# Side-chain changes in a minibinder against a Halocatena restriction endonuclease

The site on this Halocatena restriction endonuclease posed a mixed chemical problem. A helix offered small and aliphatic residues for burial, but acidic and basic side chains bordered them, so a binder had to cover a nonpolar patch while accommodating charges of both signs. All structures and outcomes described here were computed, and none was measured in an assay.

Target sequence: MGDDGNRFSSLLGGDTSGGRYEWGVRALYDLSPSAFERVVGALYIAEGYEVERAGPTVEGGIDLIAKKSGFIRSKTVVISIIPPGGTVSLPTVKQLERGRGINGAKVGILVRPKPFRDEIRRAATDNGAIELLDGQQLTTRLTDNGVAHPGR

Starting binder sequence: MSEEEIAELAEEVKGLTPLREPARRARRRGRGGAPPPEAVRQFRAAAREELRRLSPIDRFDFLMVLDEMPDVTPAEKRFARAVIRALAQ

Computed backbone of the complex, before any changes:
Amino acid sequence: MGDDGNRFSSLLGGDTSGGRYEWGVRALYDLSPSAFERVVGALYIAEGYEVERAGPTVEGGIDLIAKKSGFIRSKTVVISIIPPGGTVSLPTVKQLERGRGINGAKVGILVRPKPFRDEIRRAATDNGAIELLDGQQLTTRLTDNGVAHPGR
Amino acid sequence: MSEEEIAELAEEVKGLTPLREPARRARRRGRGGAPPPEAVRQFRAAAREELRRLSPIDRFDFLMVLDEMPDVTPAEKRFARAVIRALAQ
Repeated sequence: MGDDGNRFSSLLGGDTSGGRYEWGVRALYDLSPSAFERVVGALYIAEGYEVERAGPTVEGGIDLIAKKSGFIRSKTVVISIIPPGGTVSLPTVKQLERGRGINGAKVGILVRPKPFRDEIRRAATDNGAIELLDGQQLTTRLTDNGVAHPGR
Repeated sequence: MSEEEIAELAEEVKGLTPLREPARRARRRGRGGAPPPEAVRQFRAAAREELRRLSPIDRFDFLMVLDEMPDVTPAEKRFARAVIRALAQ
């Protein structure tokens, strides 16, 4: 039986010359729900937000609350994280908007790896304070901000 | 980082905060007050150096562990979050 083991696996790492991990959308689907949350939280931290996990009484499907101070005014966003395999429906958007309003946030962000259907995109657009973050947008921002994949 | 390593870092950060010297301020004031500017600058430099080594994911993990620690005050949590935010700028 061949010795095709771990020695060659250690040589198969990605591009290490720049030290930056380049995300592909499929890598998001390999994440556990908790790992996905960590990646989203890390993105907002890298973008300069103070991030905290929403408390148990916070409604709207909100998982994270992120605050960013400007020299003129601060910005609070609430983030609902739909892990790989999760579903999104019109009630999902409406619940997030309600939670956004209750928490006084400027924006409610709904994030998941899968693209959003037109019905959901229209609902978010009609609301005006709900933003959608799909896997393609997420991986671009993760790469741009140097957020490494949590696996290994 | 392991959960244990992150918890050790959180304890180390607590040890660096000027807010861990309440007895001296309580005696002087009979009422609290802001830490001296030098102490704040030294703490920020030390905390910034320790936290600078963390990846964004490790920083998130650190904040989540810190948030769950029963012996960390709300003021300490706010300070740690502010330091991590400043490192992203």

The 89-residue binder approached the target through its helices 4 and 5. Each variant was made from, and compared with, the best design so far, called the incumbent. Changed positions belong to the binder, and their contact partners belong to the target.

## E to V at position 50 and I to P at position 57

Binder E50, in helix 3, had no stable target contact, while I57, in helix 4, lay against target R38, V39, A42 and V147. Predicted binding was weaker with both replaced, and no reliable pose emerged. Proline may have distorted the helix, although its effect was not isolated.

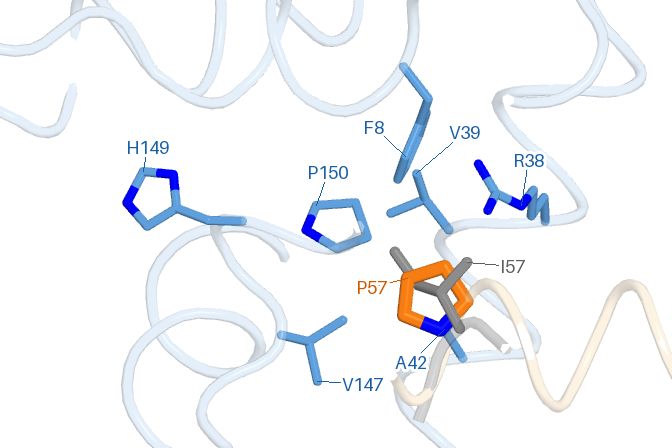
I to P at position 57 near target R38, V39, A42 and V147, with the old side chain gray, the new one orange and target residues blue. Each close-up shows one of several predicted models, with close polar atoms joined by dashes; the text follows the consensus of the predictions, so the two can differ.

## F to M at position 60

F60, in helix 4, touched target E37, R38, G41, I45, V51 and L64. Methionine lowered predicted affinity and left the binder's placement uncertain. A flexible chain probably covered the surface around G41, which has no side chain, less well than a flat ring.

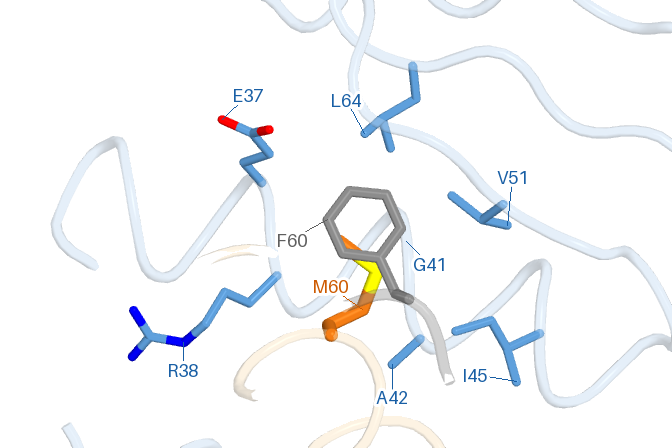
F to M at position 60 near target G41, I45, V51 and L64.

## F to W at position 60, M to Y at position 64, R to K at position 85 and A to I at position 88

Besides F60, this variant replaced M64, which touched target E52 and R53; R85, which met Y49 and formed a salt bridge with target E50; and A88, which touched A46. Computed binding went down, with no dependable complex. Three side chains grew, so crowding was plausible, but no single change could be blamed.

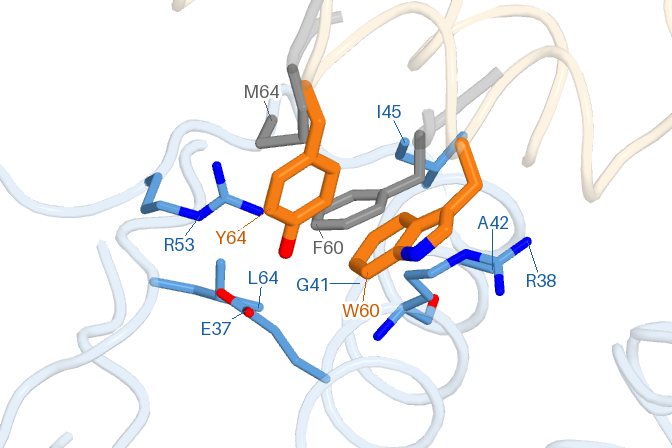
F to W at position 60 and M to Y at position 64, overlaid on the earlier pose near target G41, I45 and R53.

## R to Y at position 59

R59, in helix 4, rested against target I45. Predicted binding was weaker with tyrosine, and the pose was unresolved. A rigid ring may have fitted beside I45 less readily than arginine's flexible stem.

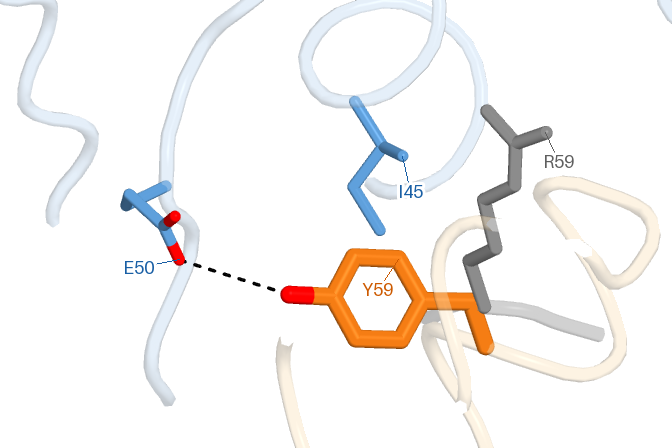
R to Y at position 59 near target I45 and E50.

## I to V at position 57 and F to Y at position 60

These changes shortened the side chain against target V39 and V147 and added a hydroxyl to the ring over G41. Predicted affinity increased, and the variant became the incumbent. Y60 hydrogen-bonded to target E37 and touched R38, G41, A42, I45 and L64, while V57 met R38, A42 and P150. Binder R81 gained a hydrogen bond to the backbone of target V51, though P56 lost A42 and A46, and R59 lost I45. The new polar bonds may have helped, but the two changes were not separated.

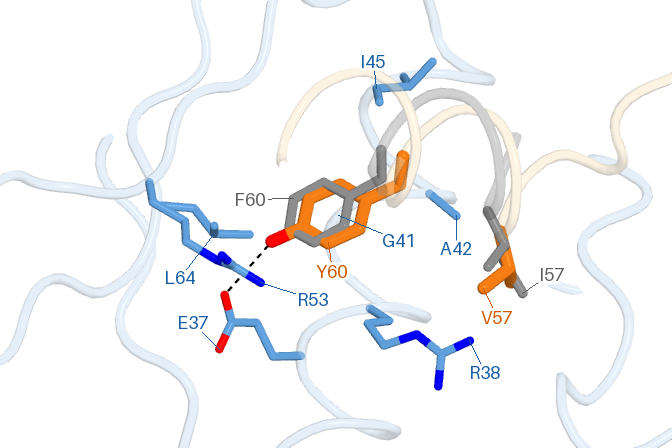
F to Y at position 60 and I to V at position 57 near target E37, R38, G41 and A42.

## E to D at position 3, A to V at position 39 and A to E at position 86

These binder residues, in helices 1, 3 and 5 respectively, had no persistent target partners. Computed binding went up, and all three changes were carried forward. The replacements made no stable contacts either, leaving the gain unexplained.

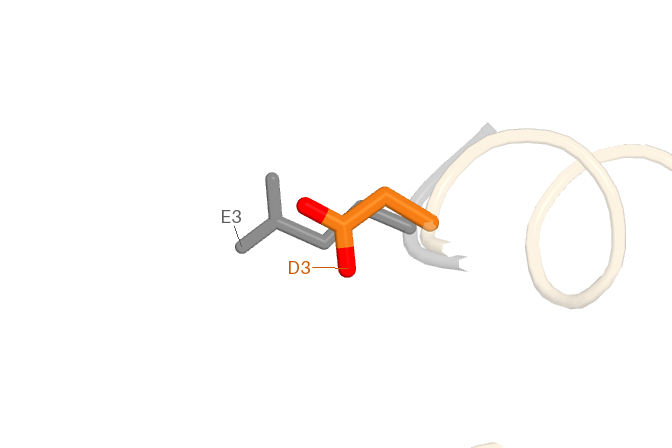
E to D at position 3, with no target residue close enough to draw.

## E to Y at position 5, E to Q at position 12, Y to L at position 60 and D to A at position 61

E5 and E12, in helix 1, lacked regular target contacts, whereas Y60 bonded to target E37 and D61 formed a salt bridge with R38. Predicted binding was much weaker, and no credible pose remained. Losing the ring and both neighbouring polar interactions was a likely cause.

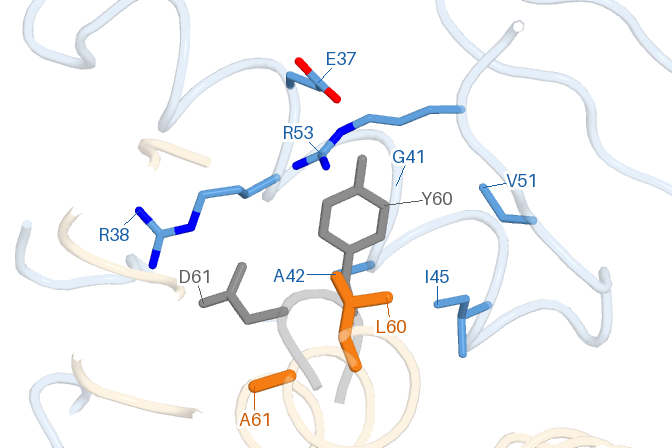
Y to L at position 60 and D to A at position 61, overlaid on the earlier pose near target E37, R38 and G41.

## V to A at position 57

V57 sat against target R38, A42 and P150. Predicted affinity decreased sharply with alanine, and the binder could not be placed reliably. A lone methyl group was probably too small to fill this space.

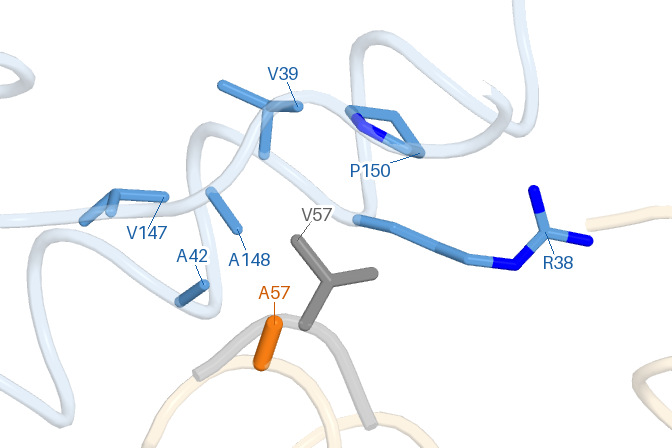
V to A at position 57 near target R38, A42 and P150.

## V to I at position 57

This change restored the starting residue at the position facing target R38, A42 and P150. Computed binding went down. I57 regained V39 and V147 but lost P150, and binder R81 lost its salt bridge to target E50 and its bond to the V51 backbone. The extra carbon may have shifted the binder at the expense of those polar contacts.

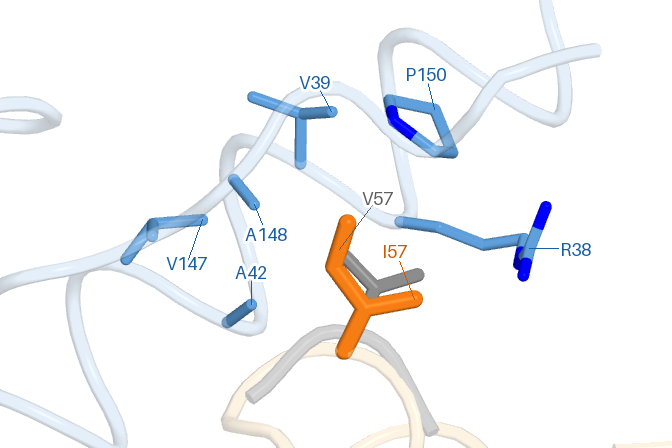
V to I at position 57 near target V39, V147 and P150.

## E to R at position 12, Y to I at position 60 and D to N at position 61

E12 had no lasting target partner, while Y60 and D61 engaged target E37 and R38. Predicted binding was far weaker, without a trustworthy pose. Isoleucine offered neither ring nor hydroxyl, and asparagine lacked the charge for a salt bridge; either loss could have contributed.

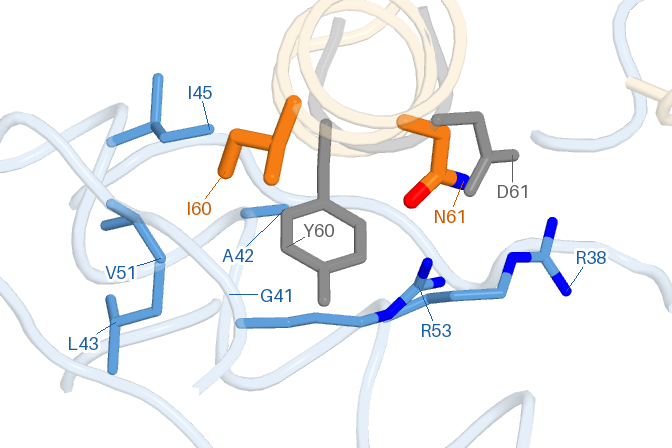
Y to I at position 60 and D to N at position 61, overlaid on the earlier pose near target R38, G41 and I45.

## L to Y at position 9

L9, in helix 1, did not consistently touch the target. Tyrosine brought a large decrease in predicted affinity. Y9 also lacked stable target contacts, so the interface offered no explanation, though the binder's own packing may have suffered.

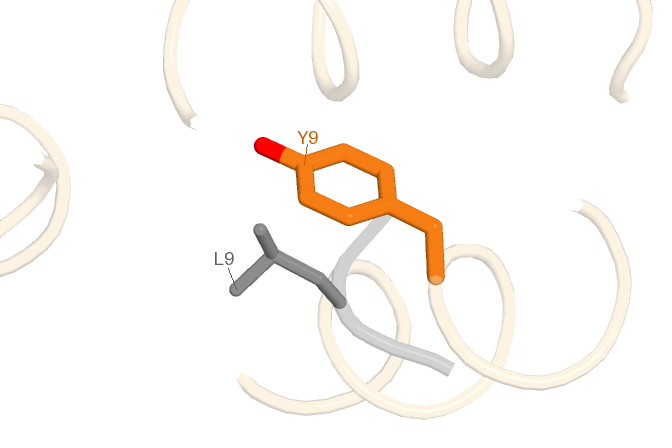
L to Y at position 9, with the old binder overlaid on the new pose and no target residue close enough to draw.

## L to A at position 9 and R to G at position 81

L9 had no regular partner, but R81, in helix 5, paired with target E50 and bonded to the V51 backbone. Computed binding went down steeply. Neither replacement held a target contact, although binder R85 now touched target E50. Lost polar bonds, glycine's poor helix propensity or the smaller residue at position 9 could each have mattered.

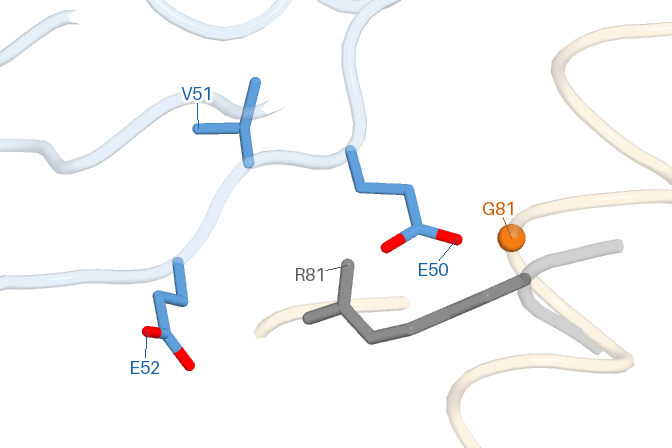
R to G at position 81 near target E50, V51 and E52.

## E to R at position 50

The binder's E50 had no stable contact with the target. Predicted binding was stronger with arginine, which joined the incumbent. R50 found no steady partner either, so any benefit presumably came from longer-range electrostatics or from within the binder.

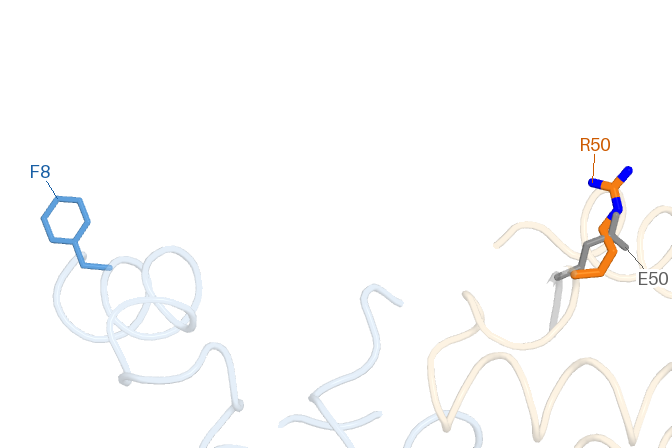
E to R at position 50 near target F8.

## P to A at position 56, Y to E at position 60, L to V at position 63 and M to F at position 64

Along helix 4, P56 touched target V147, Y60 covered G41 and bonded to E37, L63 grazed I45, and M64 met R53. Predicted affinity decreased greatly, and no pose was convincing. A carboxylate on nonpolar surface beside target E37 was one plausible liability among the four changes.

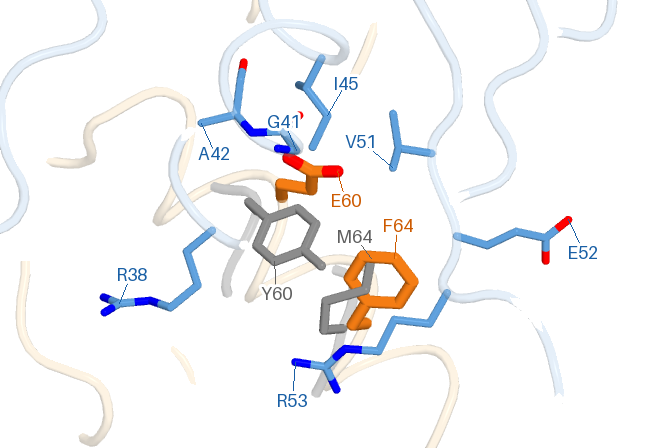
Y to E at position 60 and M to F at position 64, overlaid on the earlier pose near target G41, I45 and R53.

## Y to K at position 60, M to D at position 64 and A to Y at position 88

Y60 lay over target G41, M64 against R53 and A88 against A46. Computed binding went far down, leaving the arrangement undetermined. Although the new charges might have complemented target E37 and R53, they replaced nonpolar surface, and Y88 may have crowded A46.

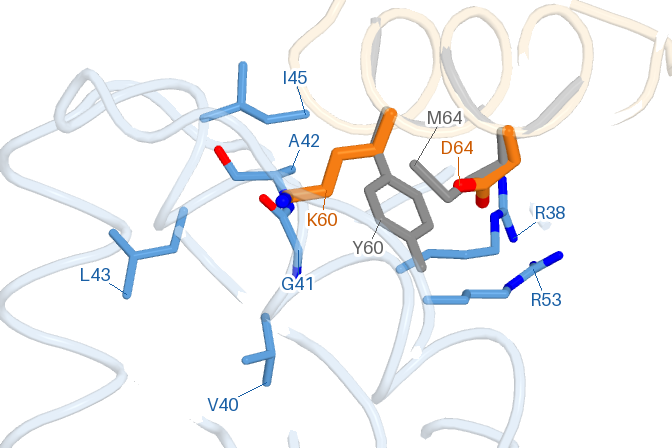
Y to K at position 60 and M to D at position 64, overlaid on the earlier pose near target R38, G41 and R53.

## Q to E at position 42, V to I at position 57, L to F at position 66 and A to L at position 75

Of these binder residues, only V57 consistently touched the target, at R38, A42 and P150. Predicted affinity increased, and all four changes were kept. I57 added target V39 and V147 while retaining P150. Binder P56 recovered A42 and A46, and R59 recovered I45, although R81 lost its polar bonds to target E50 and V51. The other replacements made no stable target contacts. Since isoleucine alone had lowered predicted binding earlier, its value probably depended on the surrounding sequence.

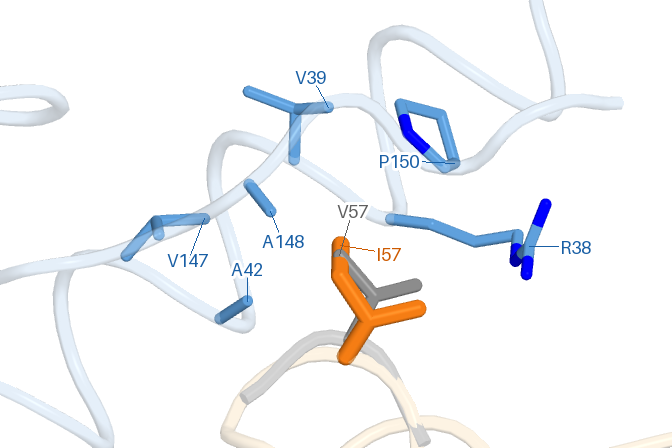
V to I at position 57 near target V39, A42, V147 and P150.

## I to F at position 57 and R to I at position 85

I57 contacted target R38, V39, A42, V147 and P150, while R85 lay along target Y49 and E50. Predicted binding was weaker. F57 additionally reached H149 and I85 reached G48, but binder P56 lost A42 and A46, and a salt bridge between binder D3 and target R152 disappeared. The ring may have displaced P56, or the lost charge beside target E50 may have mattered.

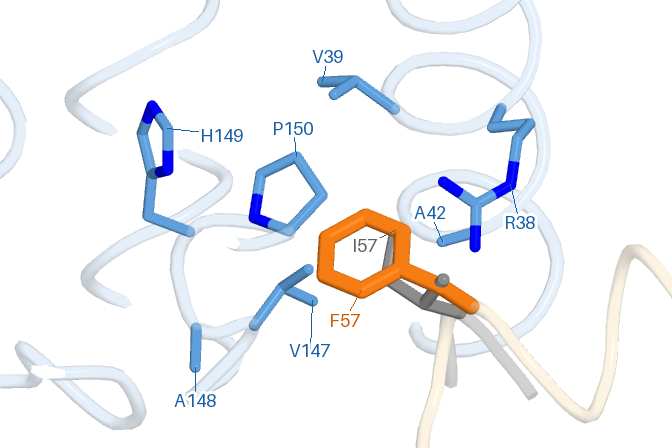
I to F at position 57 near target V39, V147, H149 and P150.

## P to S at position 56

P56 nestled against target A42, A46 and V147. With serine, computed binding went down substantially and no dependable pose was found. A small polar residue probably could not replace proline's nonpolar ring or its backbone rigidity.

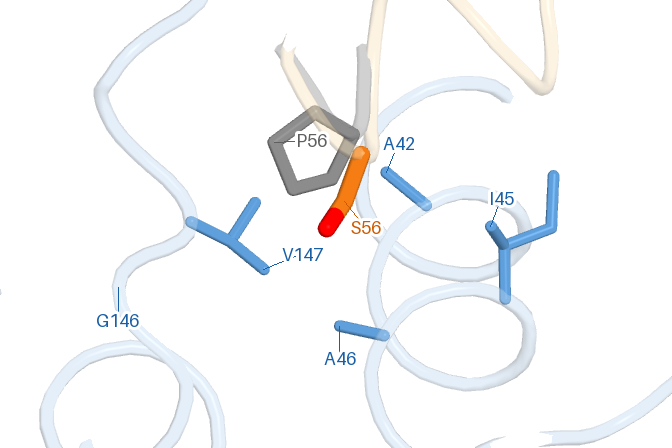
P to S at position 56, overlaid on the earlier pose near target A42, A46 and V147.

## The final design

The best design was the variant that introduced E42, I57, F66 and L75 into the binder, and it retained D3, V39, R50, Y60 and E86 from earlier incumbents. Its predicted binding was far stronger than that of the starting design, and its interface was modelled with confidence.

Final binder sequence: MSDEEIAELAEEVKGLTPLREPARRARRRGRGGAPPPEVVREFRAAARERLRRLSPIDRYDFLMVFDEMPDVTPLEKRFARAVIRELAQ

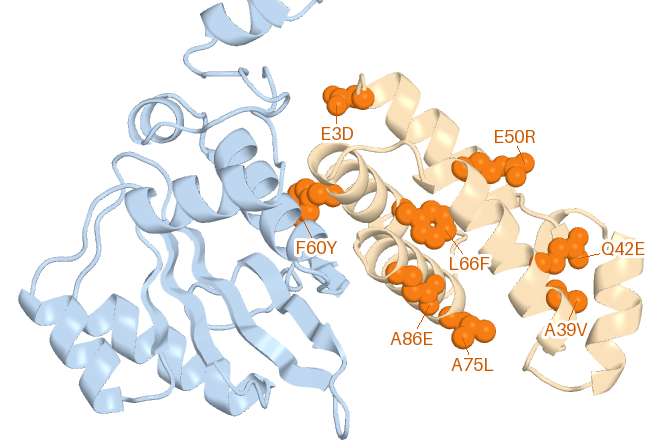
The final complex, with the target pale blue, the binder pale orange and side chains differing from the start as orange spheres.

## What the predictions favored at this site

The predictions favored a nonpolar core on binder helix 4. Position 60 suited a single aromatic ring over target G41 and I45, with tyrosine also bonding to E37. Position 57 suited valine or isoleucine against target R38 and A42, depending on context, and position 56 suited proline against A42, A46 and V147.

Around this core, the final binder's D61 paired with target R38 and R152, and D3 also paired with R152. Binder R59 and I84 covered target I45, M64 met R53, A88 met A46, and R81 and R85 lay beside target E50.

The predictions argued against methionine at position 60, alanine at 57, serine at 56, and tyrosine at 59 or 9. Aliphatic, charged or larger residues at 60, proline or phenylalanine at 57, and removal of the charge at 61 or 81 also accompanied weaker predicted binding, but only alongside other changes. Positions without target contacts, such as binder 9 and 50, moved computed binding as well, so contacts alone were an incomplete guide.